# Side-chain changes in a minibinder against *Streptococcus equi* sortase

A phenylalanine, flanked on its strand by a tyrosine and a threonine, marked the site on *Streptococcus equi* sortase against which a 67-residue minibinder was modelled. Every structure and change in binding described here was predicted by computation, and none was observed experimentally.

Target sequence: MSTPRNPNFYLRKNFYKEKSLSGTPFIGEGLSPNAKSFIVYAHNMKNGSMFGTLEEYENEEYRNDHRYVYFTTTDEERVYEVVAAFRVMLDGLSFGYYNYCGDWTKEEFNRYFERVFDLSVYDKKEPVSYDNQIMTLSTCSSFIEKERFVVVTKRVR

Starting binder: MYEFALIKMEDGNGNDVYLPVLYEDGVMLYALAGTNSEQLLDQIDRLPISDEWREEAKRFVREAFAQ

Modelled complex:
């Protein structure tokens, strides 16, 4: 019986490579895109327009019109469908979405989506399955901002 | 081992936005964002990474935009 102990263990390795811009530990960053669940943080390095793109998903009609996010490597092209979007405070009291990554168990998957759909701004609840690989896109905070906008996607291709 | 991915989505005006993601040993270390290869290559030049990694990342971006 040699199951991985804690998916969050891999987050500590990523911490050593990051310039600690905020000075706080960063959880969920950089887990393998081959894990059952992984998170991509979209840094607002220059106040670029990119962060406005992610926050557009707060509008459900926008999600319906821009449903797919493409993920391409040297070996494959993946298609992810947006299923939820929400805002959350990174204050230690709110939903710790960043803890839900790696080769998670079905129990962790169920807890994640219970909270995700409770917080989602969408009226329609898109179906998800434990068999779907999940890619979560998150804004990263500036040094003083604690709010995150989070877009959850499921792999469909 | 160095791995790369390109995320593509649209902005609110219907223009493509690209996020190259750079991985080392399965861990995401950098995510970039831009609307064209020139912006992305400039960002790669600013990363605190080895020359070898930088050249591989730039090649990945150039190939992704070569269509």
């Amino acid at each position: 019986m040699s199951t991985p102990r804690n998916p969050n263990f891999y987050l500590r390795k990523n911490f050593y490579k990051e310039k600690s811009l905020s000075g706080t530990p960063f959880i969920g960053e950089g887990l393998s895109p081959n894990a059952k669940s992984f998170i991509v943080y979209a840094h607002n390095m220059k106040n670029g327009s990119m962060f406005g793109t992610l926050e557009e998903y707060e509008n459900e009609e926008y999600r319906n019109d821009h449903r797919y996010v493409y993920f391409t490597t040297t070996d494959e092209e993946r298609v992810y469908e947006v299923v939820a979007a929400f805002r959350v405070m990174l204050d230690g009291l709110s939903f710790g979405y960043y803890n839900y990554c790696g080769d998670w168990t079905k129990e962790e998957f169920n807890r994640y989506f219970e909270r995700v759909f409770d917080l989602s701004v969408y009226d329609k609840k898109e179906p998800v399955s434990y068999d779907n690989q999940i890619m979560t896109l998150s804004t990263c905070s500036s040094f003083i901002e604690k709010e995150r906008f989070v877009v959850v996607t499921k792999r469909v291709r | 081992m160095y791995e790369f991915a390109l995320i593509k989505m649209e902005d609110g005006n219907g223009n493509d936005v690209y996020l190259p993601v750079l991985y080392e040993d399965g861990v995401m270390l950098y995510a970039l964002a831009g609307t064209n290869s020139e912006q992305l290559l400039d960002q790669i030049d600013r990363l605190p990474i080895s020359d070898e990694w930088r050249e591989e990342a730039k090649r990945f971006v150039r190939e992704a935009f070569a269509q």

The binder's first strand paired with the target's, with L6 and K8 forming backbone hydrogen bonds to target T72 and Y70. Binder A5 and I7 rested against that phenylalanine, F71. Each variant was compared with its parent sequence, the best design up to that point.

## 1. D11→P and F60→Y

These changes were expected to make recognition of the target deteriorate sharply. In the parent sequence, first-strand D11 had a backbone hydrogen bond to target Y62, and F60, on the second helix, lay against target T74. The variant could not be placed reliably. Proline may have distorted the strand, although the added tyrosine hydroxyl could also have contributed.

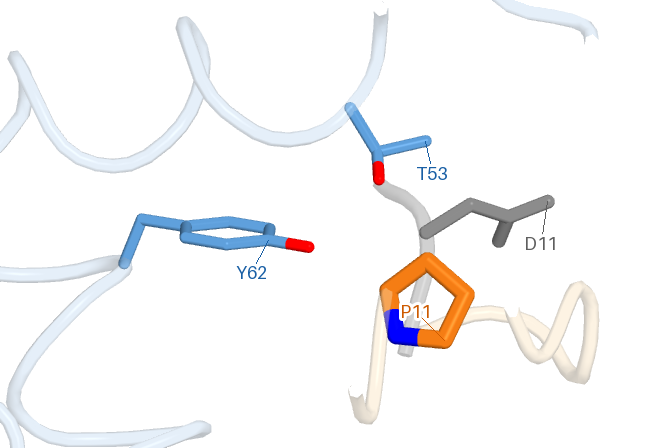
D11→P near target T53 and Y62, with the old side chain gray, the new one orange and target residues blue. Only one of the repeated predictions is pictured each time, with dashes for its possible hydrogen bonds; the text counts only contacts that most of the models share.

## 2. E10→R, E24→Y and Y30→L

Predicted binding strength for this variant was far below the parent's. E10 had hydrogen-bonded to target Y62 and H66, second-strand E24 had formed a salt bridge with target K17, and third-strand Y30 had only grazed the target. No dependable pose emerged, so the removal of both acidic groups was only a possible cause.

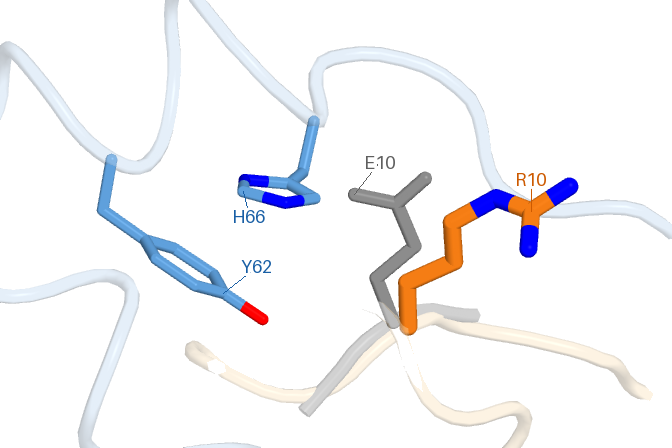
E10→R beside target Y62 and H66.

## 3. F4→W and E10→Q

This pair worsened predicted binding. First-strand residue 4 only brushed target T72 and T73 before and after, while Q10 kept the glutamate's contacts with target Y62 and H66. The contacts did not explain the decline, though the lost negative charge may have mattered.

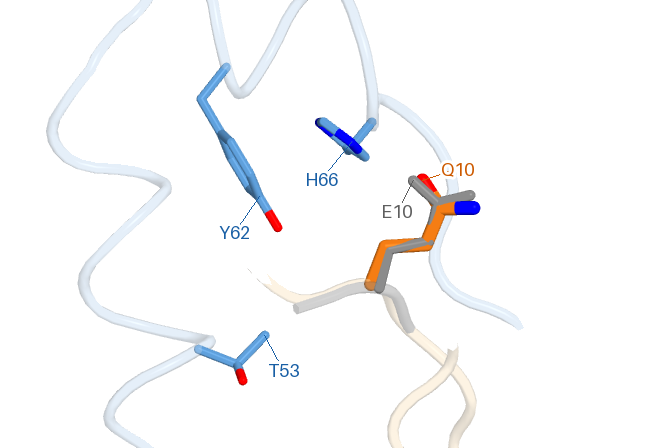
E10→Q among target T53, Y62 and H66.

## 4. E10→Q and E24→W

Once these changes were made, the modelled binder gripped the target more loosely than its parent. Q10 still touched target H66 but no longer hydrogen-bonded to it, and W24 offered nothing in place of the salt bridge to target K17. Either polar loss could have been responsible.

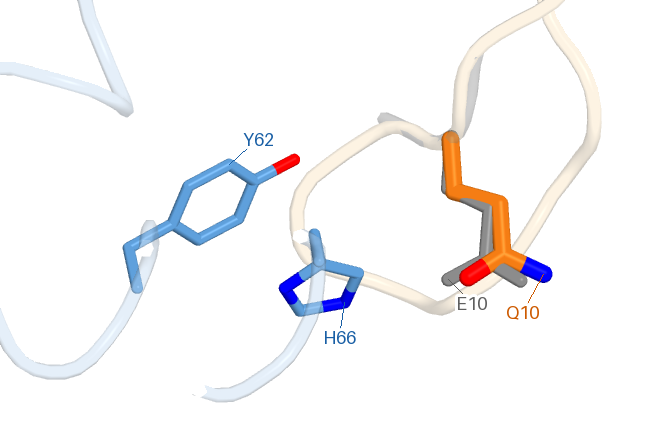
E10→Q with target Y62 and H66.

## 5. K8→R and Q43→N

After these changes, the binder was predicted to hold the target more tightly, and it became the parent sequence. R8 preserved the backbone pairing and packing with target Y70 and added a salt bridge to target E77, plausibly through arginine's broad guanidinium group. Residue 43, on the first helix, made no lasting contact in either form. The pose also shifted, bringing binder Y30 against target V40.

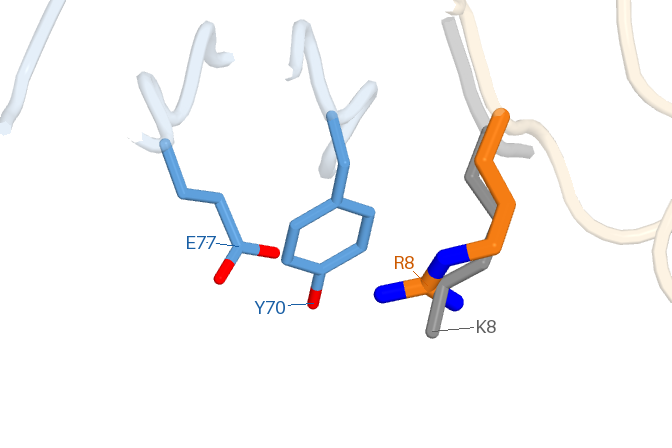
K8→R alongside target Y70 and E77.

## 6. I7→Y and M9→W

With this pair, recognition was expected to deteriorate greatly. These first-strand residues had faced a largely hydrophobic patch, I7 meeting target V40 and F71, and M9 meeting T53, L54 and V69. The variant had no trustworthy pose, suggesting that one or both rings were too bulky.

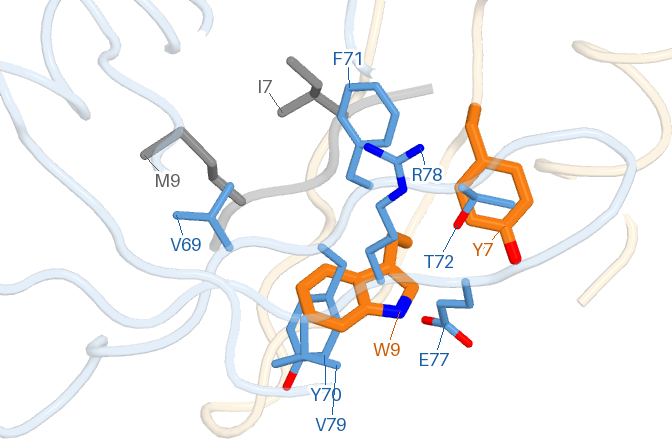
M9→W and I7→Y laid onto the parent's pose, near target V69, Y70, F71 and T72.

## 7. M28→H and Y30→L

Computed binding strength seemed level with the parent's, which was retained. On the third strand, residue 28 moved from target L31 to E29. L30 lay against target Y41, whereas the tyrosine had touched V40 and hydrogen-bonded to the Y41 backbone. In the shifted pose, binder G26 gained a backbone hydrogen bond with target L31, perhaps offsetting that loss.

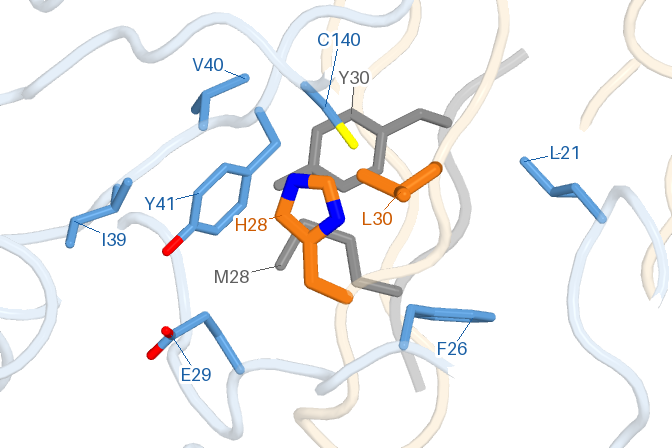
Y30→L and M28→H near target E29, V40 and Y41.

## 8. F4→Y and L6→F

These first-strand changes worsened predicted binding severely. Residue 4 remained peripheral, and F6 kept the backbone bond with target T72. The pose shifted and binder Y30 left target V40, but this hardly accounted for so large a decline.

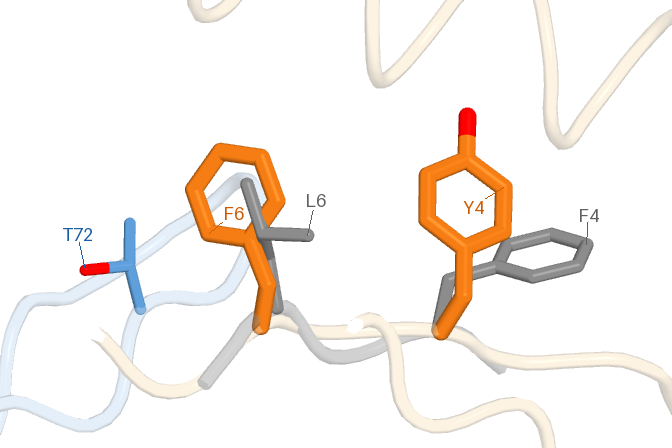
L6→F and F4→Y near target T72.

## 9. D11→V and M28→F

Once both were introduced, the predicted grip was far looser than the parent's. D11 had by then only skimmed target T53, Y62 and H66, whereas V11 met V69 and L137. F28, like the methionine, touched target L31. The binder sat in a different pose, so the valine's hydrophobic contacts probably reflected a rearranged interface.

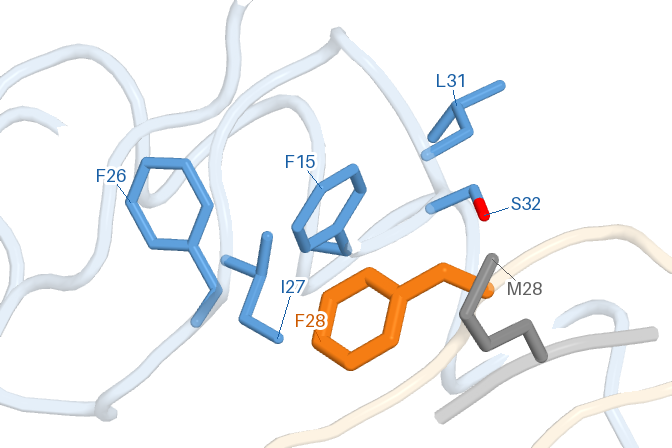
M28→F near target F26, I27 and L31, with the old binder laid onto the new pose.

## 10. N15→D, P20→V and A33→P

After these changes, the modelled binder held on more tightly, and all three were carried forward. Second-strand residues 15 and 20 stayed clear of the target. On the third strand, P33 kept the alanine's contact with target M45 but not M50.

The pose shifted, placing binder V17 against target T53 and binder M28 against target Y41, while the R8 salt bridge and Y30's contact with target V40 disappeared. Valine suits a strand better than proline does, so better seating was conceivable, but no single change could be credited.

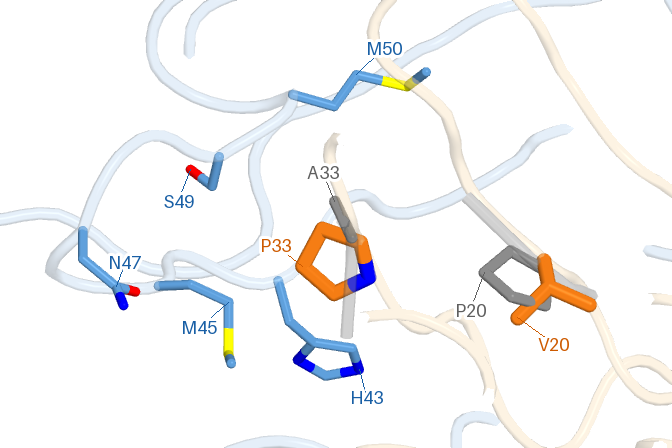
A33→P and P20→V, with target H43, M45 and M50.

## 11. T35→L and F60→H

With these changes, recognition was predicted to deteriorate steeply. Loop residue 35, previously out of contact, just reached target N47 and G48 as leucine. H60 kept the phenylalanine's contact with target T74 but lost T73, possibly because a smaller, more polar ring covered the threonines less well.

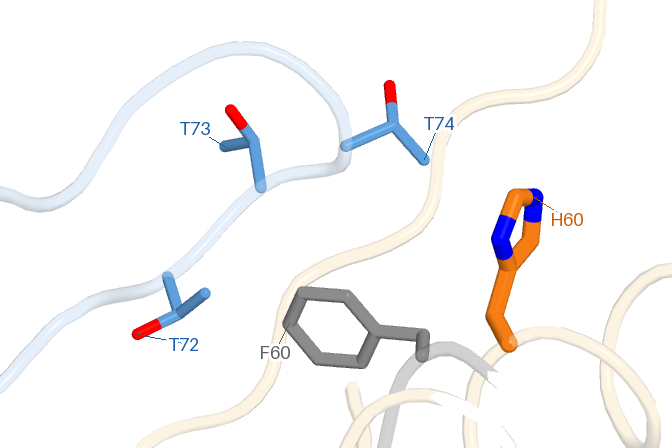
F60→H beside target T72, T73 and T74.

## 12. A5→V and V27→I

Expected binding strength was about equal to the parent's, and neither change was kept. V5 reached target P33 as well as F71, so there appeared to be room for a branched side chain. Third-strand residue 27 stayed marginal, near target G28, and binder G12 lost its backbone hydrogen bond to target Y62.

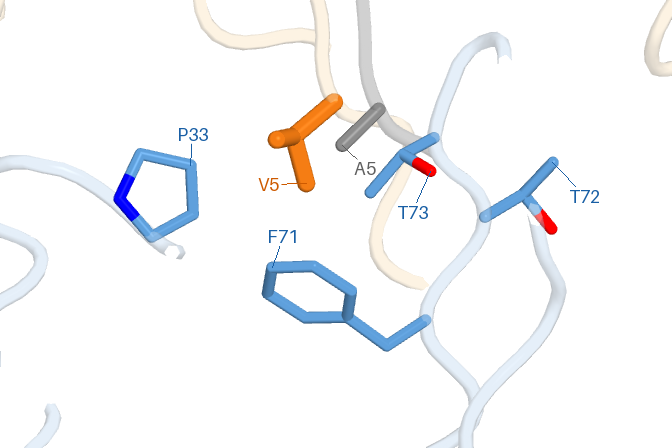
A5→V near target P33 and F71.

## 13. G12→P and L29→Q

This pair improved predicted binding and gave the next parent sequence. In the loop after the first strand, P12 exchanged glycine's backbone hydrogen bond to target Y62 for packing against E56 and Y62. Its ring may have both added contact surface and stiffened the turn. Third-strand L29 had only brushed target G23 to F26, and Q29 made no persistent contact, a setting that may have suited a polar residue.

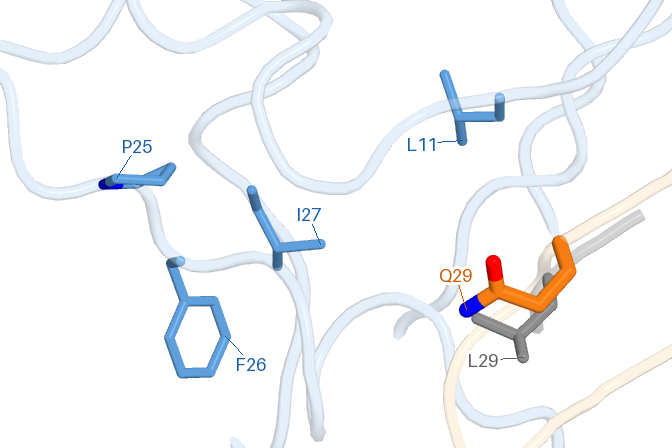
L29→Q near target L11, P25, F26 and I27.

## 14. L6→Y and I7→F

Once these changes were made, the computed grip was much looser than the parent's. Y6 kept its backbone bond and also leaned on target T72, while F7 extended beyond target V40 and F71 to M50, M135 and L137. Target T73 gained contact with binder A5 but lost binder F60. The extra contacts may have signalled crowding, consistent with the earlier aromatic variants at both positions.

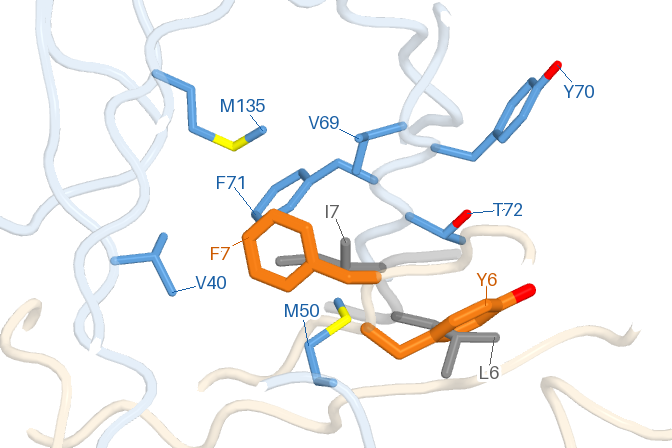
I7→F and L6→Y among target V40, M50, F71, T72 and M135.

## 15. E10→D, Y30→F and N43→S

After these changes, the binder was predicted to hold the target more loosely. D10 lost the backbone bond to target Y62 and scarcely reached H66, suggesting that charge without glutamate's length was insufficient. F30 only grazed target Y10 and residue 43 stayed out of contact, while binder V27 gained packing against target L31.

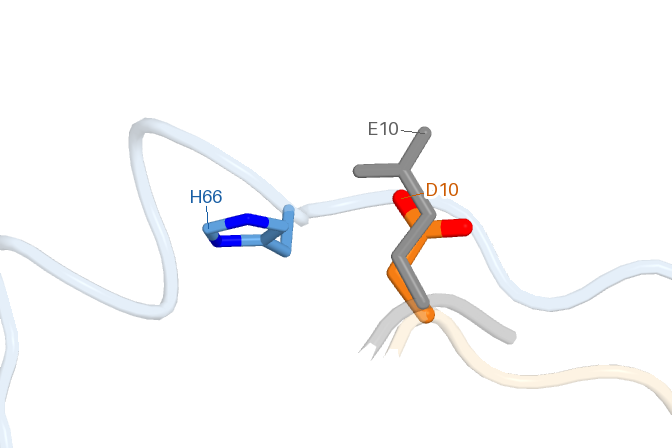
E10→D beside target H66.

## 16. M28→P, T35→K and R46→A

Recognition was expected to continue essentially unaltered, and the parent sequence stood. Residue 28 traded target V40 and Y41 for Y16 and L31, K35 newly touched target S49, and first-helix residue 46 remained uninvolved. The new contacts may have balanced those lost.

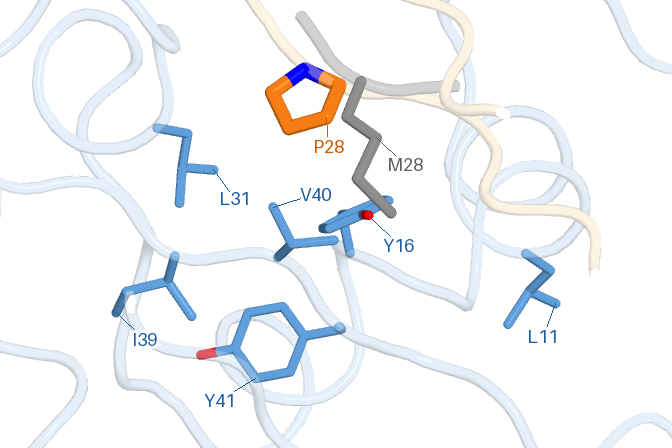
M28→P among target Y16, L31, V40 and Y41.

## 17. E10→Q and F60→N

Predicted binding strength was lower than the parent's. Q10 kept the backbone bond to target Y62 but lost contact with H66. N60 gave up the phenylalanine's packing against target T73 and barely reached T74, so either change could have contributed.

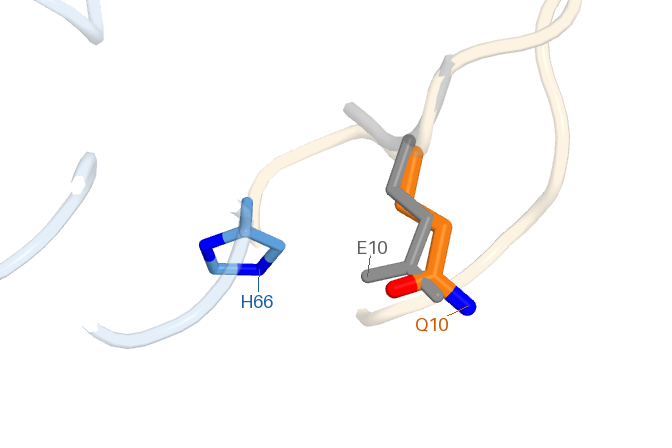
E10→Q near target H66.

## The best design and the target's preferences

Variant 13 was the best overall, with a confidently modelled interface and predicted binding far better than at the start. It carried K8→R, G12→P, N15→D, P20→V, L29→Q, A33→P and Q43→N.

Final binder: MYEFALIRMEDPNGDDVYLVVLYEDGVMQYALPGTNSEQLLDNIDRLPISDEWREEAKRFVREAFAQ

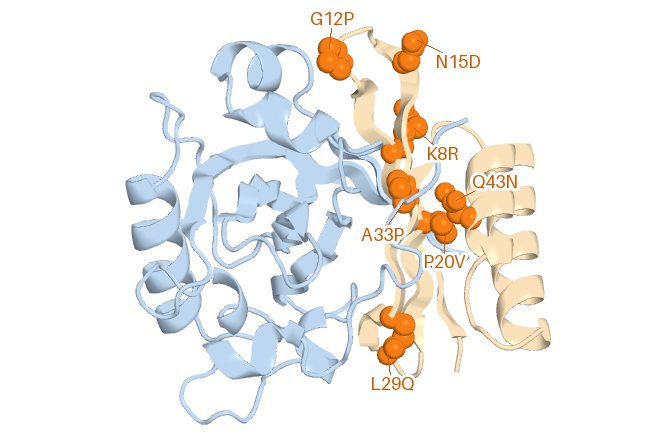
The final complex, with the target pale blue, the binder pale orange and side chains that differ from the start as orange spheres.

Because changes always came in groups, preferences at single positions remained inferences. The predictions favored a first strand paired through L6 and R8 with target T72 and Y70. Its hydrophobic face was best kept non-aromatic: alanine or valine at 5 against target F71, isoleucine at 7 against V40 and F71, and methionine at 9 against F51, L54 and V69. Binder V17 and L19 also covered target F51.

Around target Y62 and H66, the predictions favored glutamate at 10, aspartate at 11 and proline at 12, with phenylalanine at 60 beside target T73. Third-strand positions 28 and 30 were more tolerant. The changes to avoid, each found only in variants with weaker predicted binding, were aromatic rings at 6, 7 or 9 and the tested replacements of F4, E10, D11, E24 and F60.